An exposed tryptophan surrounded by charges poses an awkward problem in recognition. The indole ring offers a broad, largely nonpolar face, but a partner that covers it risks stripping water from nearby lysines and glutamates, which then need new polar partners. Such a site, formed by loops and strands of the bacterial co-chaperonin GroES, was the target of the nanobody described here. All structures and binding outcomes were computed predictions, and none came from an assay.

The target sequence was: MKQKNNIQPTFDYVLVKPLEKEEVLPSGIVLPDSAKEKPQMGEVMATGPGSINDDGKKMPMHFKIGQKVLYKKWGGNEVKVGSEEWLLIEQKDIMAIVN

The starting nanobody sequence was: QVQLVESGGGLVQAGDSLRLSCAASGRDLDNMELGWFRQAPGKERERVASIKWRTGRTDYADSVKGRFTISRDNAKRTLYLQMNTLKPEDTAVYYCAAETKYGITYWGQGTQVTVSS

A model of the two together, with the target as the first chain:
Amino acid sequence: MKQKNNIQPTFDYVLVKPLEKEEVLPSGIVLPDSAKEKPQMGEVMATGPGSINDDGKKMPMHFKIGQKVLYKKWGGNEVKVGSEEWLLIEQKDIMAIVN
Amino acid sequence: QVQLVESGGGLVQAGDSLRLSCAASGRDLDNMELGWFRQAPGKERERVASIKWRTGRTDYADSVKGRFTISRDNAKRTLYLQMNTLKPEDTAVYYCAAETKYGITYWGQGTQVTVSS
């Protein structure tokens, strides 16, 4: 996937472009009706190199550019990309890859 | 572009009450959820309570149900947390947060609450 920006996440952050809430998940995952009004899905636009855990071991990134992901509430940090608002999210706050 | 400023923290005795305030400025809050989080030393930040701004619907962590009340004043653009029957376990830095419908989250700088026995 061609990256359309020059933002490179550090550590285990993932740059995510939010998707509209009206999109039905391609894998057949159906959000509860109460969650339909709040987008919890986006596309991975960039990933950091990984972080070091408490044991000093480098933890790999589990996400790749182009993947669609579901992510937790309260974890998104705003990043402006042109006129758009994208998110930086720690990978621990990403719950699923949608295939 | 939401700025959040907390106030009302302090040192109190177990059993006391304290009210936190969070002034919100910037964008319209109607499509947002606002909440209070806390972080004790050496622990991860945890959600205490949240409120959907438009509807006033609330949600509470089990550890504070019946003791804490979240509310908002739409005209003053202010979020409140009334904390009753405080315990030493409630000692933490308390943060105000606001989340957009897309999951973009804004945080205040926090206010310290210390509950001594």

Residues were numbered sequentially along each chain, without an antibody numbering scheme. In the starting model, binder Glu33, Phe37, Ala97, Glu99 and Thr105 gathered around target Trp74, and Glu33 also formed a salt bridge with target Lys73. The third complementarity-determining region (CDR3) extended toward target Tyr71, Gly76 and Glu78.

A script chose the substitutions, all in the binder. Each candidate was compared with the parent sequence, meaning the best design up to that point, and replaced it only if predicted to bind better.

## Candidate 1: histidine at 101

The substitution p.Lys101His altered a CDR3 lysine that only grazed target Lys38. Compared with the parent sequence, it was predicted to reduce affinity and was set aside. The histidine made faint contact with target Lys21 and Gln40. Neither side chain was closely engaged, so the contacts did not explain the loss.

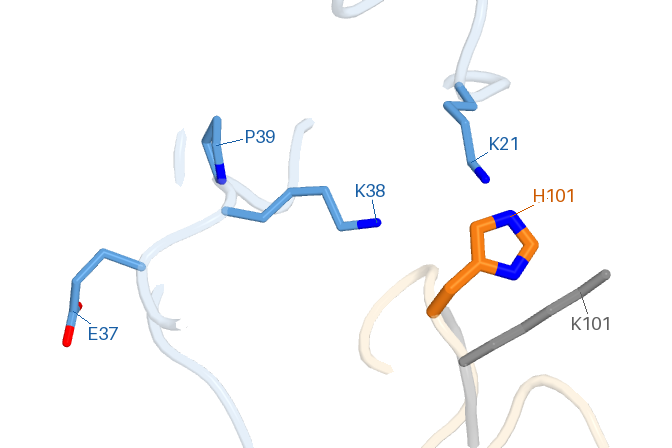
The p.Lys101His site, with the old side chain in gray, the new one in orange, and target Lys21, Glu37, Lys38 and Pro39 in blue. Dashes in these pictures mark polar contacts in a single prediction; the text goes by what most predictions agree on, which may be fewer bonds.

## Candidate 2: tyrosine at 98, arginine at 102

This candidate combined p.Ala98Tyr and p.Tyr102Arg in CDR3. Ala98 had brushed target Trp74, while Tyr102 lay against target Pro18 and Glu20, hydrogen-bonding to Glu20 and, through its backbone, to target Tyr71. With both substitutions, predicted binding went down. The complex could not be modelled reliably. Crowding at 98 or the loss of a nonpolar surface at 102 might have been responsible.

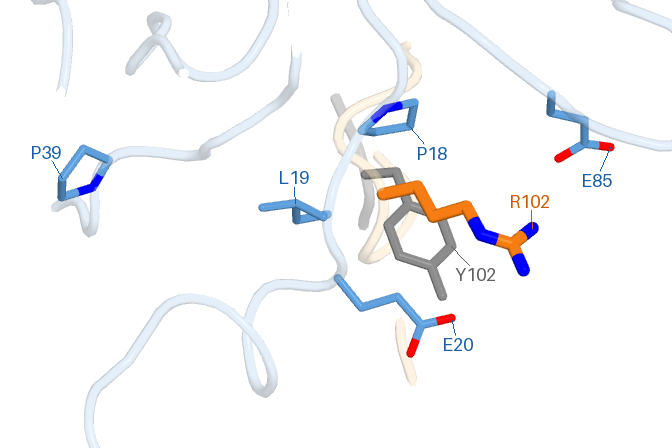
The p.Tyr102Arg site, with target Pro18, Leu19, Glu20, Pro39 and Glu85.

## Candidate 3: histidine at 106

At the end of CDR3, p.Tyr106His replaced a tyrosine that rested against target Glu78 and hydrogen-bonded to it. Judged against the parent sequence, it conferred greatly diminished binding in the model, and no dependable arrangement of the chains emerged. Histidine can donate a hydrogen bond, but it was probably too short to stand in for the phenolic hydroxyl.

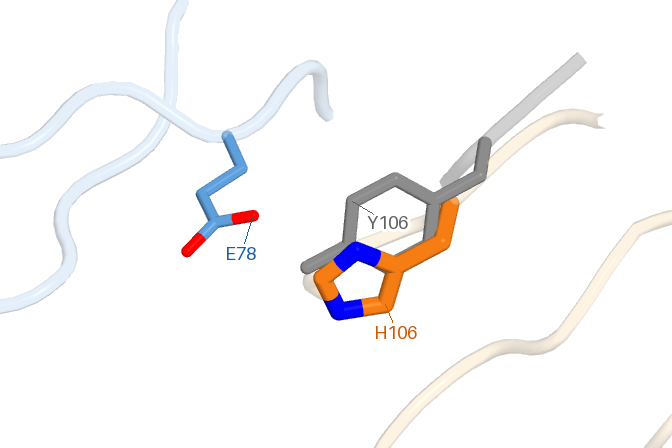
The p.Tyr106His site, with target Glu78.

## Candidate 4: leucine at 103

The substitution p.Gly103Leu added a side chain to a CDR3 residue that lightly contacted target Gly76 and Leu87. It was predicted to lower affinity relative to the parent sequence. The candidate's position on the target was uncertain. Glycine fits tight spaces and permits backbone angles unfavorable to other residues, and either property could have mattered here.

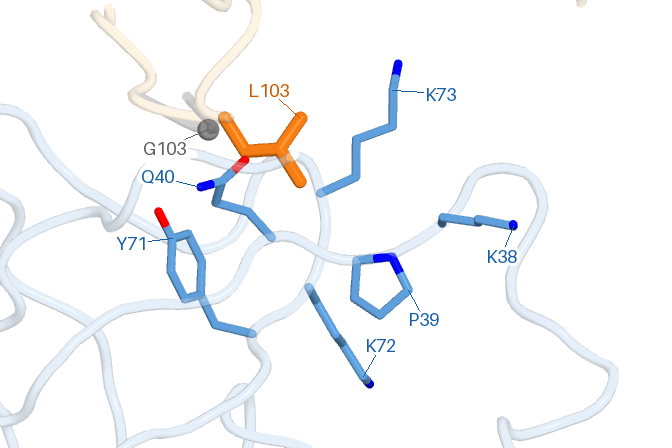
The p.Gly103Leu site, with target Lys38, Pro39, Gln40, Tyr71, Lys72 and Lys73.

## Candidate 5: alanine at 104

In CDR3, p.Ile104Ala shortened a side chain that had leaned on target Glu78, Glu85 and Leu87. Predicted binding went up, and this candidate became the parent sequence. The alanine retained only the contact with Glu78. A branched hydrocarbon beside carboxylates may have hindered their hydration, or kept the loop from settling against the target, at a cost greater than its packing repaid.

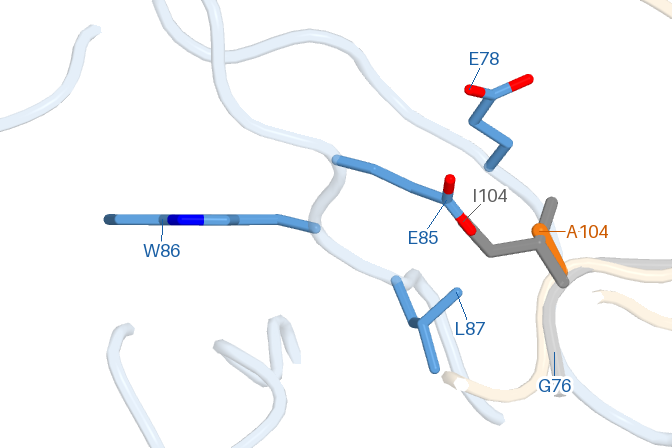
The p.Ile104Ala site, with target Gly76, Glu78, Glu85, Trp86 and Leu87.

## Candidate 6: asparagine at 57, phenylalanine at 97

The substitutions p.Arg57Asn and p.Ala97Phe were made together. Arg57, in CDR2, had contacted target Asp33, and Ala97, in CDR3, sat against target Trp74. Measured against the parent sequence by prediction, the pair conferred much weaker binding, and modelling yielded no trustworthy complex. A phenyl ring at 97 might have taken up space needed by the indole, although its effect was not separated from that of the asparagine.

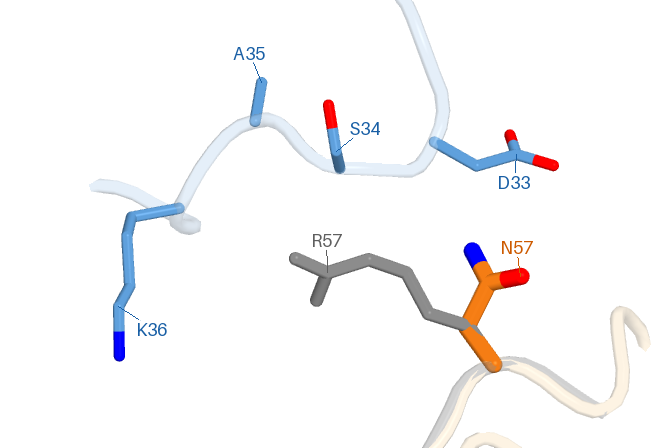
The p.Arg57Asn variant laid onto the earlier design's pose, with target Asp33, Ser34, Ala35 and Lys36.

## Candidate 7: leucine at 102

The substitution p.Tyr102Leu removed the CDR3 ring that adjoined target Pro18 and Glu20, along with the hydroxyl bonded to Glu20. It was predicted to leave affinity about the same, so the parent sequence kept its tyrosine. Leucine maintained the packing and the backbone bond to target Tyr71. The side-chain bond to Glu20 disappeared, as did a backbone bond that the parent made between binder Gly103 and target Gly76. A sizeable nonpolar side chain apparently sufficed in this setting.

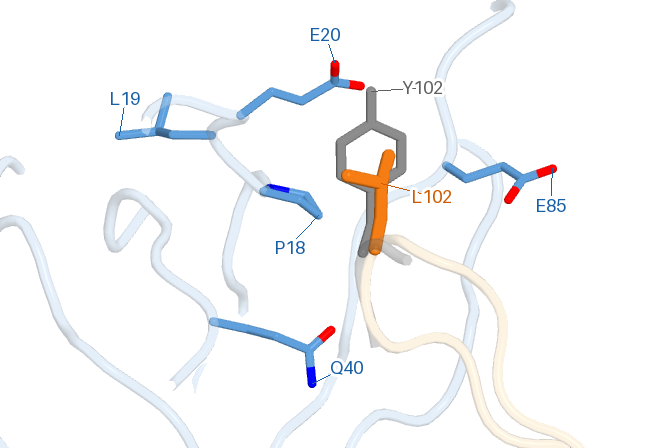
The p.Tyr102Leu site, with target Pro18, Leu19, Glu20, Gln40 and Glu85.

## Candidate 8: tyrosine at 59, glutamine at 105

Here p.Asp59Tyr in CDR2 accompanied p.Thr105Gln in CDR3. Asp59 had scarcely reached target Lys36, whereas Thr105 pressed against target Trp74 and shared a backbone hydrogen bond with target Gly76. With these substitutions, predicted binding fell sharply, and the binding mode was unresolved. Threonine's branched side chain favors an extended backbone, so its loss was a plausible cause, but the new tyrosine could also have contributed.

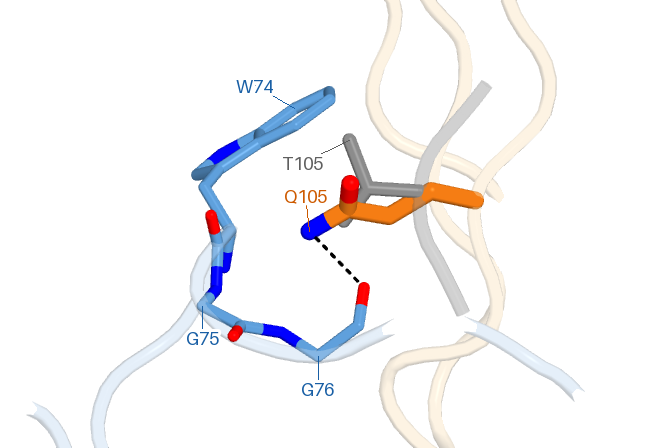
The p.Thr105Gln site, with target Trp74, Gly75 and Gly76.

## Candidate 9: tyrosine at 57

The substitution p.Arg57Tyr exchanged the CDR2 arginine beside target Asp33 for an uncharged aromatic residue. Judged against the parent sequence, it conferred essentially no change in predicted binding and was not carried forward. The tyrosine lay against target Ser34 instead. This suggested that positive charge was dispensable here, and that one modest contact could replace another.

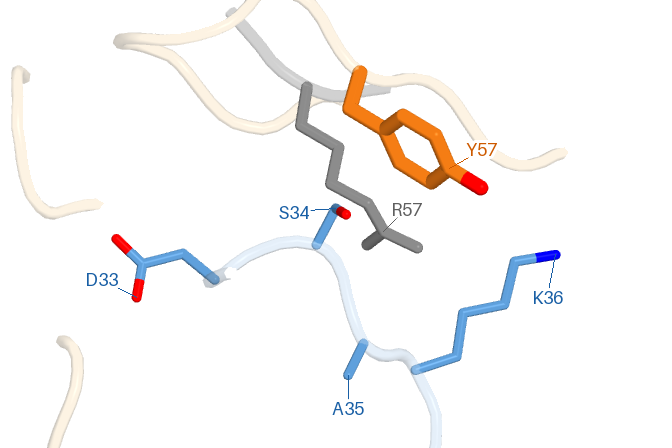
The p.Arg57Tyr site, with target Asp33, Ser34, Ala35 and Lys36.

## Candidate 10: aspartate at 34, arginine at 104

This candidate carried p.Leu34Asp in CDR1 and p.Ala104Arg in CDR3. The leucine had skimmed target Trp74, and the alanine contacted target Glu78. The pair was predicted to reduce affinity greatly, and no credible docking was found. Residue 34 usually points into a nanobody's core, where a carboxylate would be costly. Arginine might have complemented the target's glutamates, but it also restored bulk at 104, and its own effect remained unknown.

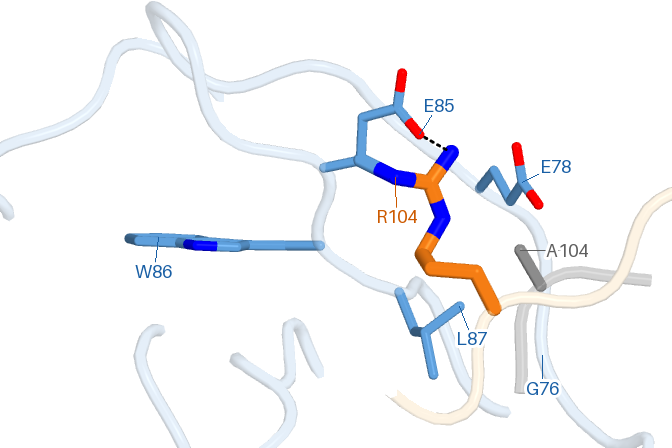
The p.Ala104Arg site, with target Gly76, Glu78, Glu85, Trp86 and Leu87.

## Candidate 11: tryptophan at 105

The substitution p.Thr105Trp, made alone, replaced the CDR3 threonine that flanked target Trp74 and bonded through its backbone to target Gly76. Predicted binding dropped steeply, and the model settled on no reliable complex. Indoles can stack, but the close approach of the backbones probably left too little room. The earlier candidate bearing glutamine here was consistent with that reading.

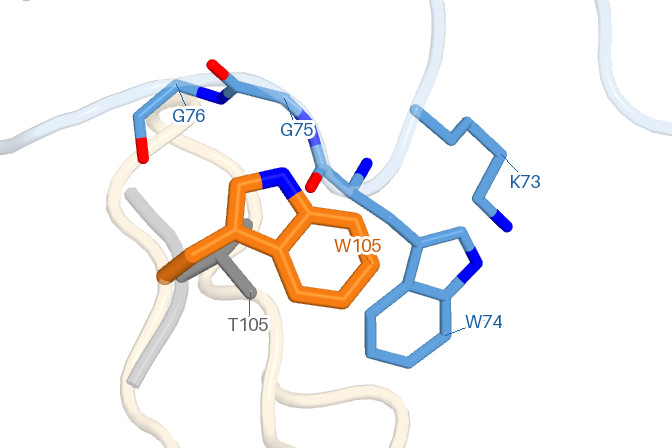
The p.Thr105Trp variant laid onto the earlier design's pose, with target Lys73, Trp74, Gly75 and Gly76.

## Candidate 12: asparagine at 100, glutamate at 101

The substitutions p.Thr100Asn and p.Lys101Glu changed adjacent CDR3 residues. In the parent sequence, Thr100 grazed target Gln40, and the Lys101 backbone hydrogen-bonded to it. Together they conferred improved binding in the prediction, and both passed into the new parent sequence.

Each new residue made only slight contact with Gln40, so direct contacts did not explain the gain. Charge reversal might have suited the target's nearby lysines, or the loop might have adopted a better shape. Removing the lysine had not been enough when histidine took its place, and neither substitution could be credited alone.

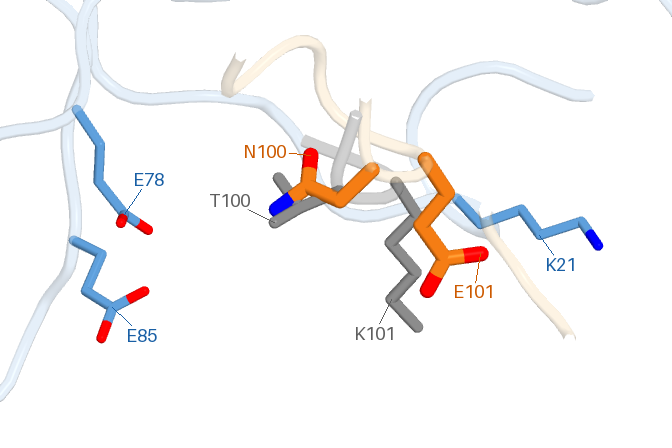
The p.Thr100Asn and p.Lys101Glu sites, with target Lys21, Glu78 and Glu85.

## Candidate 13: valine at 34, glutamine at 103

This candidate joined p.Leu34Val in CDR1 to p.Gly103Gln in CDR3. Leu34 had only marginal contact with target Trp74, while Gly103 formed a backbone hydrogen bond with target Gly76. Compared with the parent sequence, the pair was predicted to weaken affinity severely. The chains could not be placed together with confidence. Glutamine might have disturbed the backbone pairing, though a smaller core residue at 34 was another possible cause.

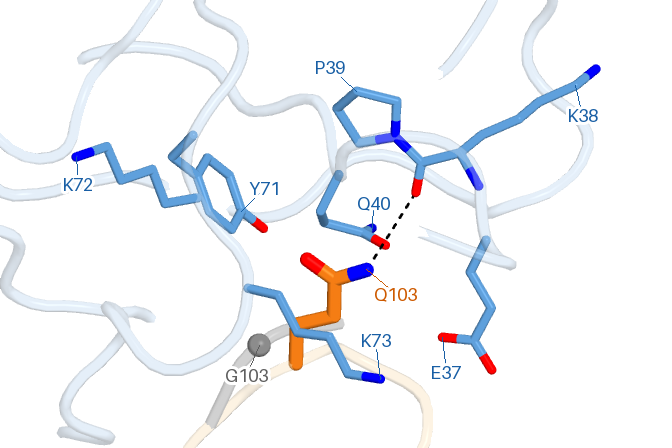
The p.Gly103Gln site, with target Glu37, Lys38, Pro39, Gln40, Tyr71, Lys72 and Lys73.

## Candidate 14: methionine at 106

The substitution p.Tyr106Met put a flexible thioether in place of the CDR3 phenol that hydrogen-bonded to target Glu78. Predicted binding went down, and the methionine held no persistent contact with the target. Taken with the histidine result, this suggested that the position needed both reach and a hydrogen-bond donor.

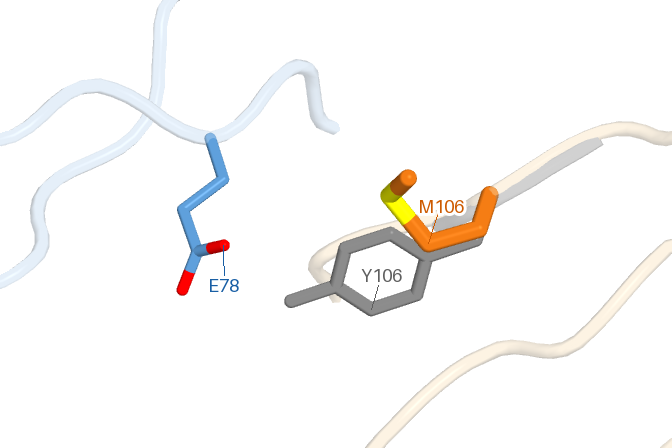
The p.Tyr106Met site, with target Glu78.

## Candidate 15: valine at 35

In CDR1, p.Gly35Val replaced a glycine that just reached target Trp74. Judged against the parent sequence, it conferred far poorer predicted binding, with no well-defined complex. The glycine's slight contact may have understated its role, since the absence of a side chain could have left a hollow for the indole.

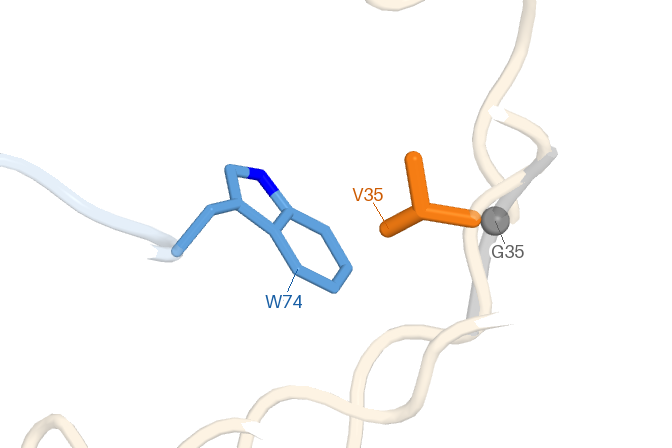
The p.Gly35Val variant laid onto the earlier design's pose, with target Trp74.

## Candidate 16: asparagine at 35

The substitution p.Gly35Asn placed a polar amide at the same glycine beside target Trp74. It was predicted to cut affinity sharply relative to the parent sequence, and the model offered no convincing placement. Because polar and nonpolar side chains fared alike, added volume was the likelier explanation.

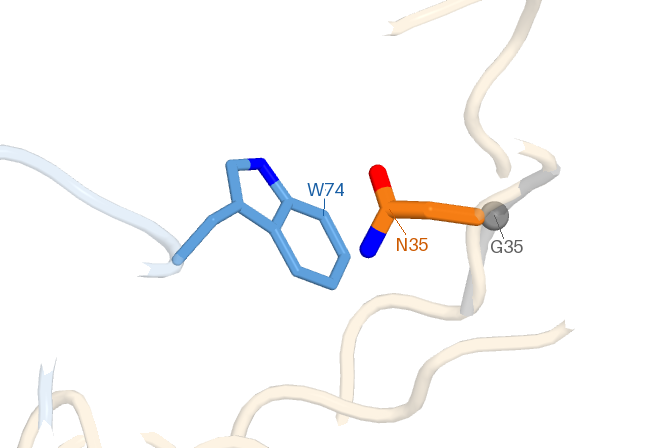
The p.Gly35Asn variant laid onto the earlier design's pose, with target Trp74.

## Candidate 17: aspartate at 33, asparagine at 106

The substitutions p.Glu33Asp and p.Tyr106Asn shortened two polar side chains. Glu33, in CDR1, had formed a salt bridge with target Lys73 and lain against target Trp74, while Tyr106 bonded to target Glu78. With both changes, predicted binding fell a long way, and the geometry of the complex was left in doubt. Either residue might have fallen short of its partner. Losses at 106 had already appeared, so the aspartate's share was unclear.

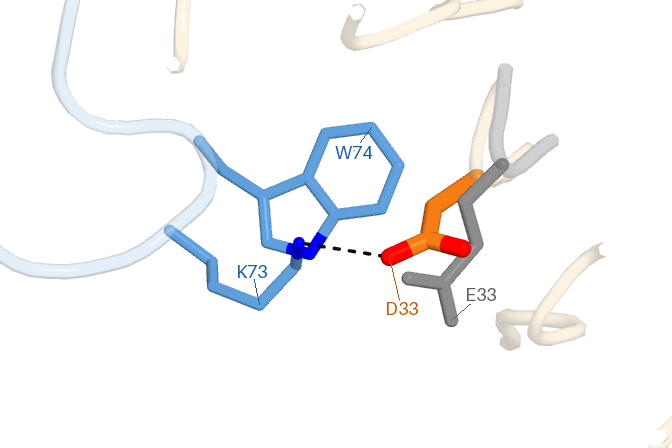
The p.Glu33Asp site, with target Lys73 and Trp74.

## Candidate 18: leucine at 103 in the updated parent

The substitution p.Gly103Leu was made again, now in a CDR3 whose glycine shared a backbone hydrogen bond with target Gly76. Judged against the parent sequence, it conferred greatly diminished binding in the model and was not retained.

The leucine nestled against target Gln40, Tyr71 and Lys73, and binder Tyr106 gained packing with target Glu78. However, the bond from residue 103 to Gly76 was gone, and binder Tyr102 lost the parent's hydrogen bonds to target Glu78 and Glu85 and its contact with target Leu87. The added side chain appeared to gain packing by displacing the loop.

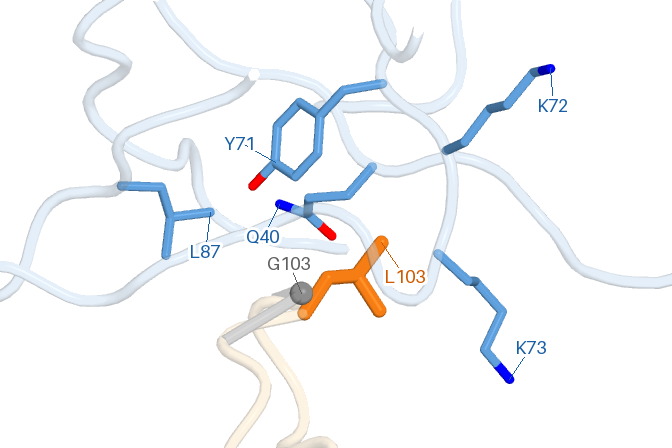
The p.Gly103Leu site, with target Gln40, Tyr71, Lys72, Lys73 and Leu87.

## What the site favored

The best design was candidate 12, carrying p.Thr100Asn, p.Lys101Glu and p.Ile104Ala. It was predicted to bind far better than the starting nanobody, although its interface was modelled with only moderate confidence.

Its sequence was: QVQLVESGGGLVQAGDSLRLSCAASGRDLDNMELGWFRQAPGKERERVASIKWRTGRTDYADSVKGRFTISRDNAKRTLYLQMNTLKPEDTAVYYCAAENEYGATYWGQGTQVTVSS

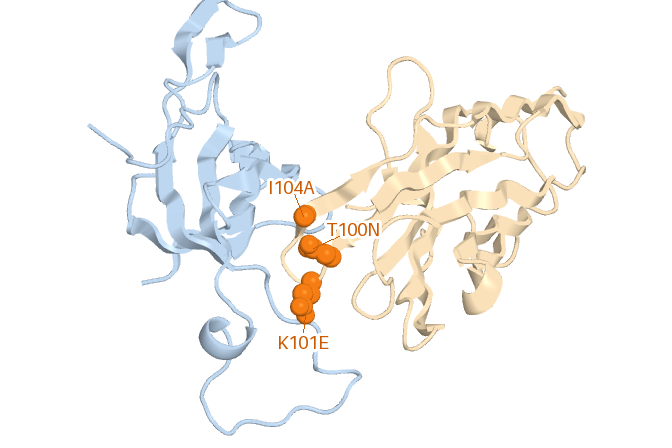
The whole final complex, with the target in pale blue, the binder in pale orange, and side chains that differ from the start as orange spheres.

The predictions favored a binder that made room for target Trp74, with glycine at 35 and compact Ala97 and Thr105 alongside Phe37, Glu33 and Glu99. Polar side chains met the surrounding residues: binder Glu33 paired with target Lys73, Glu99 with target Gln40, and Lys52 and Arg57 with target Glu37. Of these polar positions, only 57 was varied alone, and it accepted tyrosine in an earlier parent.

Along CDR3, they favored backbone bonds from Gly103 and Thr105 to target Gly76, a small residue at 104, and tyrosine at 106 reaching target Glu78. Position 102 suited a sizeable side chain against target Pro18. Leucine served there earlier, but was not tried once Tyr102 had engaged target Glu78 and Glu85. Asn100 and Glu101 were favored as a pair.

The changes to avoid, on these predictions, were side chains at 35 or 103, bulk at 104 or 105, and loss of the phenol at 106. Close backbone fit and well-placed polar groups appeared to serve this target better than added hydrophobic contact.